Reading a nanobody interface on a phosphoribosyltransferase

The surface covered by this nanobody combines one face of a helix, the edge of a strand and a neighboring loop. It belongs to a phosphoribosyltransferase from Campylobacterota.

Target sequence: MDKYYYGYEEFLYDIRTLHQMIRSYGPDTLLAVARGGLTMGHFLANAMDTRRLFALNSIHYNGTKKLETMEIFNIPDLSDARKVLILDDIADSGETLVAVLEKLQERYPEVQFKIATLFHKPESLIRPDFTLKEPPAWIDFFWEVDPL

Starting nanobody: EVQLVESGGGLVQPGGSLRLSCAASGVTSGAYVVGWFRQAPGKGREFVATHITLVGKDRTNYADSVKGRFTISRDNAGNSVYLQMNSLRAEDTAVYYCLFVVRVSPYGTTRASYWGQGTQVTVSS

Predicted complex (target, then binder):
């Protein structure tokens, strides 16, 4: 089984790159999709010197061969936000990100949302607005530990 | 019951244009994602363009490789999606598949994906 180890030093360089890429958008709020978006959200919020970092939860259930079910919950109060950056580590199928975006725009139609990821797959339903690279193989992120 | 029919593929010279069409029947709740993917020989299926219907502001997305050359559009009156492909290149050679994603329930938590059979686009001199 081929795995690509994504270490801390590569990650830190990528966060600096992402921080530069998002300057034209100028987000006032970061919104991490838990769990994948949490680590990058923490580091990006530090780089931006901002305390406006929130998270929401997403649970993806594979149904039958063509059915997908998502639960999106704990959406924060975004009534004071104008430009929100949604964060996730990878756009894999893209189904979670599309579902999150749909829920957020339904609840906050006046808020602008853009998506940033570290990785994206060519087969994802959605291209993030900001994304750095395609995974060369299965990603083994340095922050993920085996269940205990 | 849901059927997707693609058309518009074919052989074209580099720099040429094609317009792909995809018509859906049997879609009762409407599609909130429509789009185009492609698969070149020996590769996995890859994203080309999607249109996502959202409250307030719809979203169109393009792969970097096709931005500025391809345009996705959608028929206001029906369940049809189109891909206008301009300035075609040899690397655009692939089977192109349309995608419709619909909500299965009125409360929107379950989705069903439907794919077309594919239409061949070949860019060659």
């Amino acid at each position: 089984m081929d795995k690509y180890y994504y270490g801390y030093e590569e990650f830190l360089y990528d966060i600096r790159t992402l921080h530069q890429m998002i300057r034209s958008y100028g987000p006032d709020t970061l919104l991490a999709v838990a769990r994948g978006g949490l680590t990058m959200g923490h580091f990006l919020a530090n780089a931006m010197d901002t305390r406006r970092l929130f998270a929401l939860n997403s649970i993806h259930y594979n149904g039958t061969k063509k059915l997908e079910t998502m639960e999106i919950f704990n959406i924060p109060d975004l009534s004071d936000a104008r430009k929100v950056l949604i964060l996730d580590d990878i756009a894999d199928s893209g189904e979670t990100l599309v579902a999150v975006l749909e829920k957020l725009q339904e609840r906050y139609p006046e808020v602008q949302f853009k998506i940033a990821t570290l990785f994206h797959k060519p087969e994802s339903l959605i291209r993030p607005d900001f994304t750095l690279k395609e995974p060369p193989a299965w990603i083994d992120f340095f922050w993920e530990v085996d269940p205990l | 019951e849901v059927q997707l029919v693609e058309s518009g593929g074919g052989l074209v010279q580099p720099g040429g244009s094609l317009r792909l069409s995809c018509a859906a029947s049997g879609v009762t709740s409407g599609a909130y994602v429509v789009g185009w993917f492609r698969q070149a020989p020996g590769k996995g299926r890859e994203f080309v363009a999607t249109h996502i219907t959202l409250v307030g502001k719809d979203r169109t997305n393009y792969a970097d490789s096709v931005k500025g050359r391809f345009t996705i559009s959608r028929d206001n009156a029906g369940n049809s999606v189109y891909l206008q492909m301009n300035s075609l290149r040899a690397e655009d050679t692939a089977v192109y598949y349309c995608l419709f994603v619909v909500r299965v329930s009125p409360y929107g938590t379950t989705r069903a994906s439907y794919w077309g059979q594919g239409t061949q686009v070949t860019v060659s001199s």

All structures here are models, and whether a replacement strengthens, weakens or maintains binding is computed, not measured. Numbering runs sequentially along each chain, without an antibody scheme. Each candidate is built from and compared with the reference, the best design so far. Replacements are always in the binder.

Problem: In CDR3, Arg103 forms a salt bridge with Glu102 of the target helix. What does Arg103→Glu do?

Solution: Predicted affinity decreases, and the candidate is dropped. No reliable binding mode emerges, plausibly because an attraction has become a repulsion between acids.

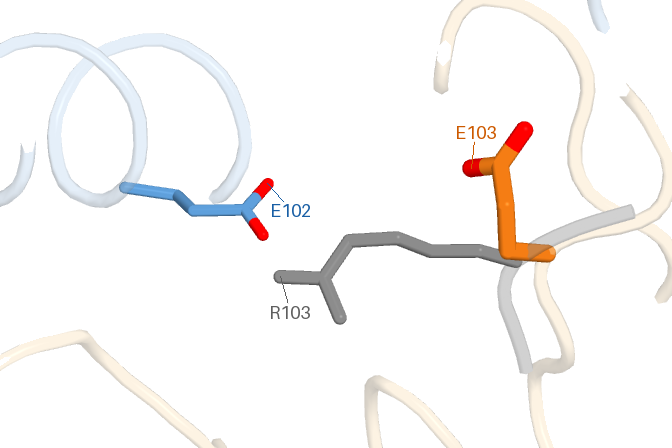
Arg103→Glu near target Glu102, with the old side chain gray, the new one orange and target residues blue. In every panel, a dashed line is a polar contact in that particular model; the discussion ignores those that don't recur across predictions.

Problem: Tyr114 in CDR3 only grazes target Lys66. How does Tyr114→Leu fare?

Solution: It is predicted to be tolerated, and the reference stays. Leucine makes no lasting target contact, so the ring seems dispensable.

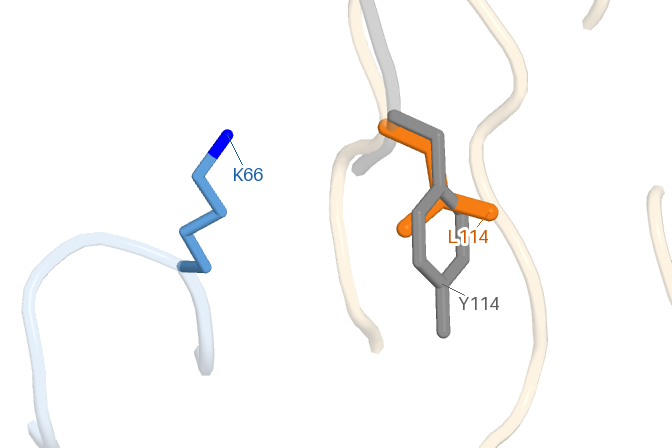
Tyr114→Leu near target Lys66.

Problem: Thr110 in CDR3 rests against target Leu67 and hydrogen-bonds to Thr69, while Tyr114 skims Lys66. What follows from Thr110→Asp + Tyr114→Lys?

Solution: Computed binding goes down sharply, and both are discarded. The placement becomes uncertain. Aspartate may suit the nonpolar Leu67 poorly, or lysine may repel Lys66, but their effects cannot be separated.

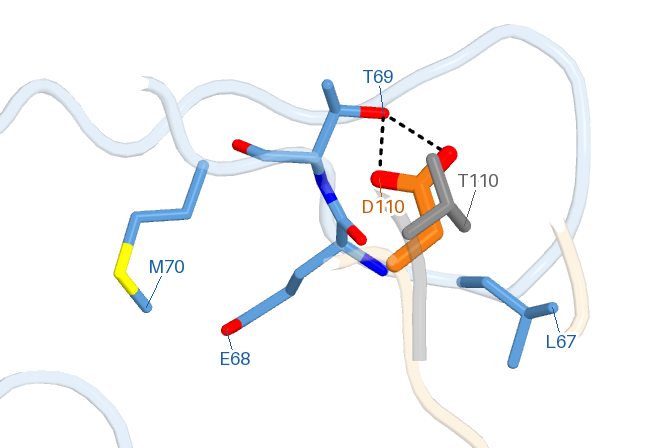
Thr110→Asp beside target Leu67, Glu68, Thr69 and Met70.

Problem: What about Tyr114→Glu, which puts an acid where tyrosine brushes target Lys66?

Solution: It is predicted to be severely damaging and is rejected. No dependable pose appears, despite the nearby lysine. Since leucine is accepted, the charge may be responsible, though the contacts do not show how.

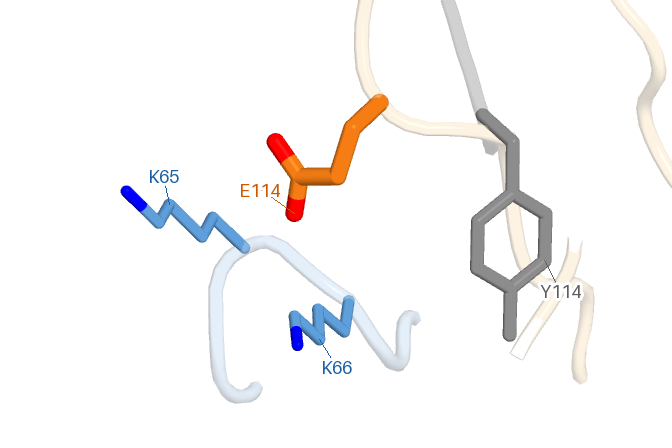
Tyr114→Glu near target Lys65 and Lys66.

Problem: Ala112 in CDR3 lightly touches target Lys66 and Leu67. What is the effect of Ala112→Leu?

Solution: It is computed to be unfavorable, so alanine stays. The model finds no settled pose, perhaps because a larger side chain crowds the pairing of CDR3 with the target strand.

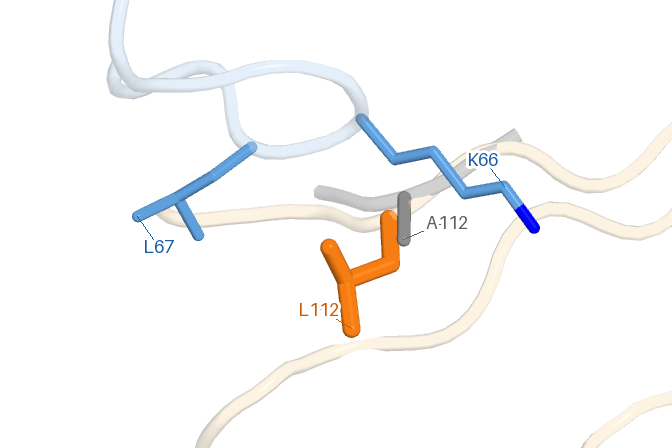
Ala112→Leu beside target Lys66 and Leu67.

Problem: The backbone of Ser113 in CDR3 hydrogen-bonds to that of target Lys66. How does Ser113→Ala compare?

Solution: Predicted affinity decreases steeply, and the reference stands. The binder can no longer be placed reliably. Alanine could make the same backbone bond, so the contacts leave this unexplained.

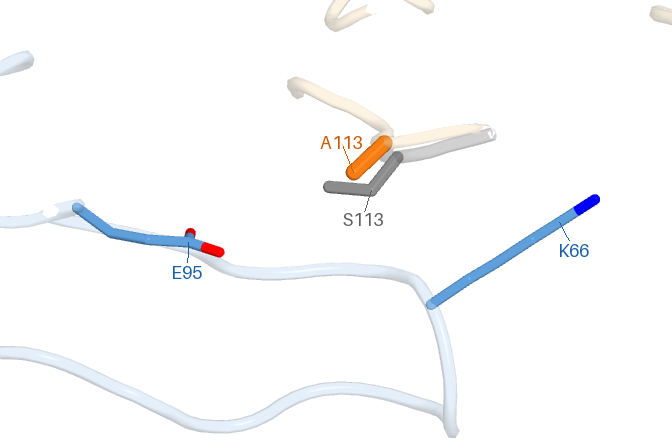
Ser113→Ala, laid onto the reference pose, near target Lys66 and Glu95.

Problem: In CDR3, Thr109 shares a backbone hydrogen bond with target Met70, and Thr110 contacts Leu67 and Thr69. What does Thr109→Lys + Thr110→Ile bring?

Solution: The pair is predicted to be advantageous and enters the reference. Lys109 keeps the backbone bond and lies against target Glu71, forming a salt bridge. Ile110 gives up the hydrogen bond to Thr69 but still meets Leu67, a natural partner for a nonpolar side chain. Either replacement could account for the gain.

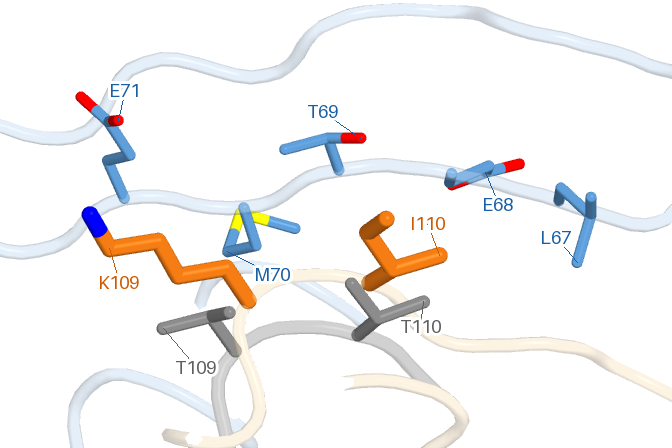
Thr109→Lys + Thr110→Ile along the target strand from Leu67 to Glu71.

Problem: Returning to Ser113 and its backbone bond with target Lys66, what happens with Ser113→Lys?

Solution: Computed binding goes up, and this becomes the reference. Lys113 forms a salt bridge with target Glu95, while the framework gains contact with Pro122, Arg127 and Ile126 of the target loop. A long, positive side chain probably helps by reaching an acid that serine and alanine cannot.

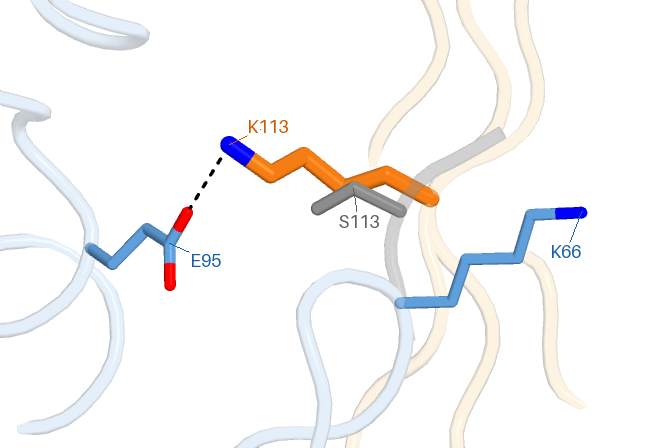
Ser113→Lys with target Lys66 and Glu95.

Problem: In CDR2, Thr50 hydrogen-bonds to the backbone of target Leu125. Arg59 lies against Leu101 and Ile126, bonds to the Arg127 backbone and pairs with Asp129. What results from Thr50→Tyr + Arg59→Gly?

Solution: The pair is predicted to destabilize the complex and is set aside. Tyr50 touches Leu125 and bonds to the backbones of Ser124 and Leu125, but Gly59 holds nothing steadily. The binder shifts, and its Phe47 loses a backbone bond to target Pro122. Losing arginine may outweigh the new contacts, although tyrosine could itself force the shift.

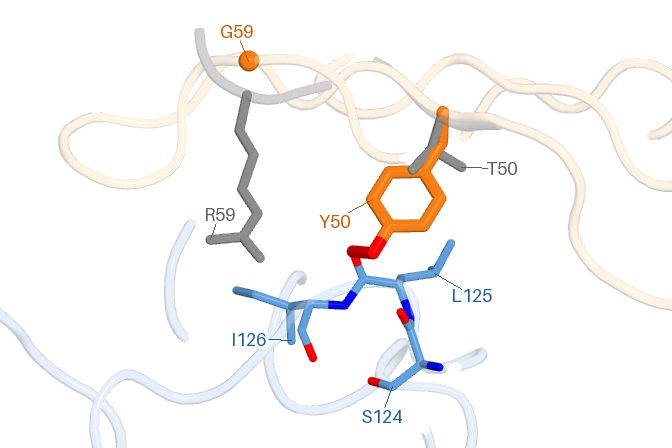
Thr50→Tyr + Arg59→Gly near target Ser124, Leu125 and Ile126, with the old binder laid onto the new pose.

Problem: Lys109 bonds to the backbone of target Met70 and pairs with Glu71. How does Lys109→Phe perform?

Solution: Predicted affinity decreases, so lysine remains. The backbone bond survives, but the salt bridge goes, as do backbone hydrogen bonds from binder Val55 and Lys57 to target Gln105. A bulky nonpolar ring may sit poorly beside Glu71.

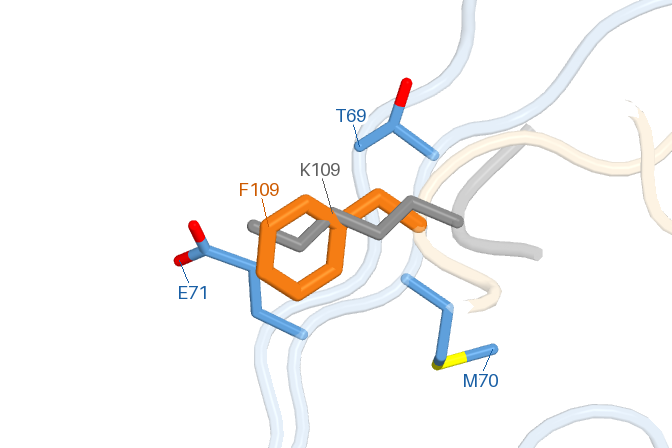
Lys109→Phe beside target Thr69, Met70 and Glu71.

Problem: Leu99, at the base of CDR3, makes only glancing contact with target Leu125. What does Leu99→His change?

Solution: Computed binding stays about level, and leucine is retained. Histidine has no persistent target contact. Elsewhere, binder Lys113 gains a salt bridge to target Glu68, and binder Asn61 leaves Ile126. Position 99 appears peripheral.

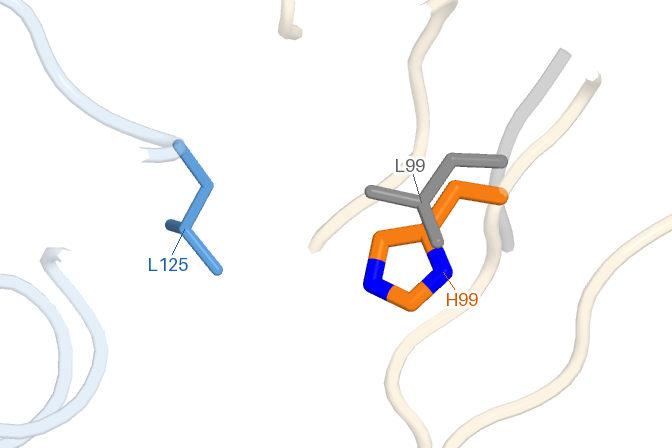
Leu99→His near target Leu125.

Problem: Thr50 bonds to the target's Leu125 backbone, and Leu54 in CDR2 nestles against Leu101, Glu102 and Gln105 of the helix. What comes of Thr50→Arg + Leu54→Tyr?

Solution: The combination is computed to be strongly unfavorable and is discarded. It yields no trustworthy pose. Both side chains grow, so crowding at either site is plausible.

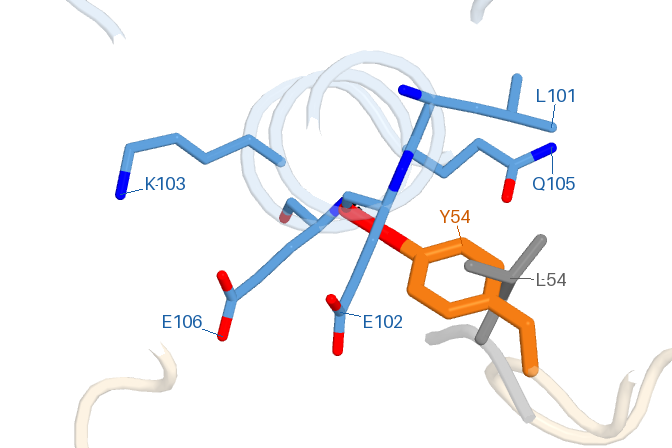
Leu54→Tyr beside target Leu101, Glu102, Lys103, Gln105 and Glu106.

Problem: What does Leu54→Tyr do alone, at that same site on target Leu101, Glu102 and Gln105?

Solution: Computed binding goes down a long way, so leucine stays. Tyrosine touches the same residues, but binder Val55 and Lys57 lose their backbone bonds to Gln105, with Lys57 now leaning on Gln105 and bonding to the target's Pro109 backbone. The ring probably disturbs how CDR2 sits, which could also explain the preceding candidate.

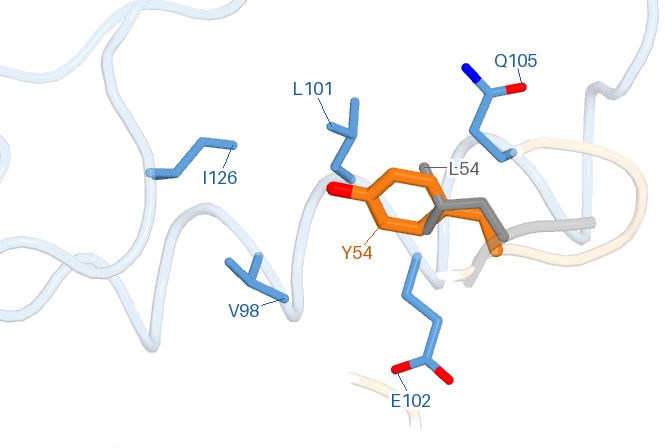
Leu54→Tyr with target Val98, Leu101, Glu102, Gln105 and Ile126.

Problem: Ile52 in CDR2 spans target Val98 and Ile126. What is the consequence of Ile52→Val?

Solution: It is predicted to be highly damaging and is not kept. Valine meets Val98 but no longer reaches Ile126. The missing carbon likely leaves a gap in the hydrophobic patch between helix and loop.

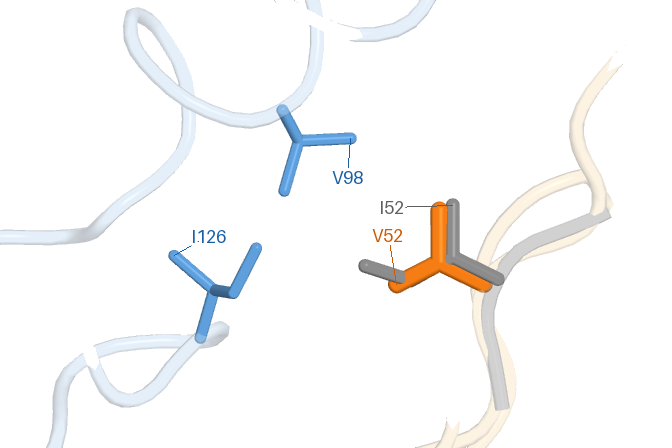
Ile52→Val with target Val98 and Ile126.

Problem: Val55 in CDR2 touches target Glu106 and hydrogen-bonds to Gln105 through its backbone. How does Val55→Leu fare?

Solution: Predicted affinity decreases, and valine stays. Leucine still touches Glu106, but neither it nor binder Lys57 keeps the backbone bond to Gln105. Valine's compact, branched shape may help position this stretch.

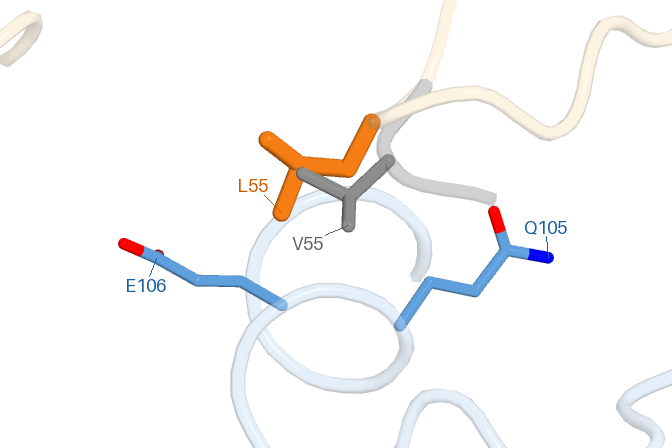
Val55→Leu beside target Gln105 and Glu106.

Problem: Tyr32 in CDR1 lies against target Val98 and Glu102. What does Tyr32→Leu do?

Solution: It is predicted to stabilize the complex substantially and joins the reference. Leucine keeps the same partners, while binder Glu46 and Arg59 lose touch with target Pro122 and Leu101, respectively. A smaller aliphatic group may fit Val98 better, but the contacts alone do not explain the gain.

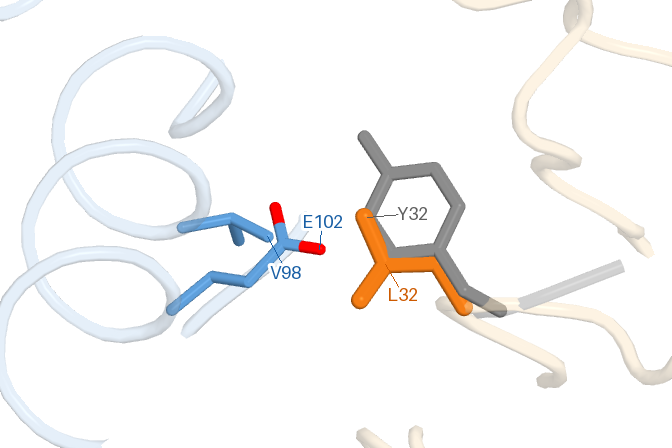
Tyr32→Leu with target Val98 and Glu102.

Problem: In the current reference, Lys109 shows only its backbone bond to target Met70. What happens with Lys109→Asn?

Solution: It is predicted to be tolerated, leaving the reference unchanged. Asparagine preserves the bond. Positive charge therefore seems optional here, and phenylalanine's penalty may reflect its bulk or nonpolar character.

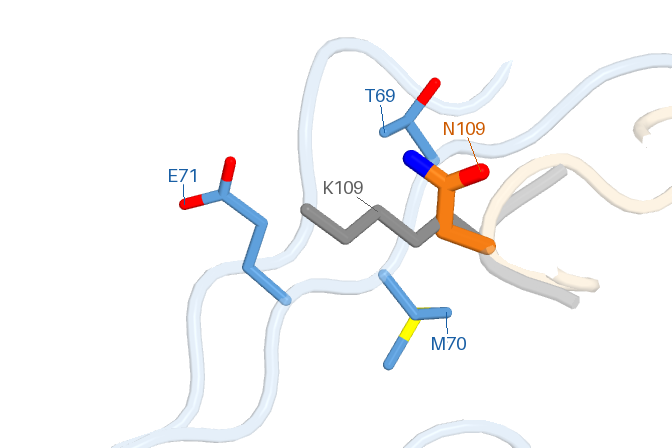
Lys109→Asn beside target Thr69, Met70 and Glu71.

The best design carries Tyr32→Leu + Thr109→Lys + Thr110→Ile + Ser113→Lys. Its interface is modelled with confidence, and its predicted binding is much stronger than that of the start.

Final nanobody: EVQLVESGGGLVQPGGSLRLSCAASGVTSGALVVGWFRQAPGKGREFVATHITLVGKDRTNYADSVKGRFTISRDNAGNSVYLQMNSLRAEDTAVYYCLFVVRVSPYGKIRAKYWGQGTQVTVSS

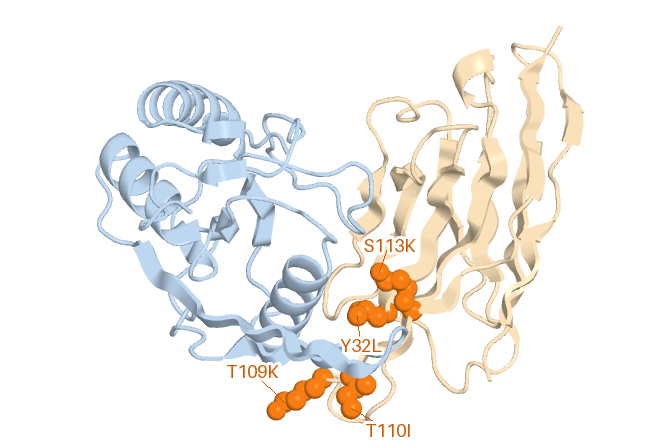
The whole final complex, with the target pale blue, the binder pale orange and side chains that differ from the start as orange spheres.

Against the target helix, the predictions favor closely fitted aliphatic side chains: Leu32 on Val98, Ile52 between Val98 and Ile126, Leu54 by Leu101, and Val55 where the binder backbone meets Gln105. They also favor positive partners for the helix's acids, with Arg103 facing Glu102 and Lys113 facing Glu95. Binder Arg111 pairs with Glu102 too, but is never varied.

Along the target strand, the favored design keeps CDR3 backbone bonds to Lys66, Glu68 and Met70, with a polar residue at 109, isoleucine at 110 (tested only in a pair) and a small residue at 112. On the target loop, it retains framework Phe37 and Phe47 against Leu125, Thr50 bonded to the backbone, and salt bridges from Arg59 to Asp129 and Asp64 to Arg127.

The predictions argue against acids at binder positions 103 and 114, aromatic rings at 32, 54 and 109, leucine at 55 or 112, and shortening Ile52 or trimming position 113 to alanine.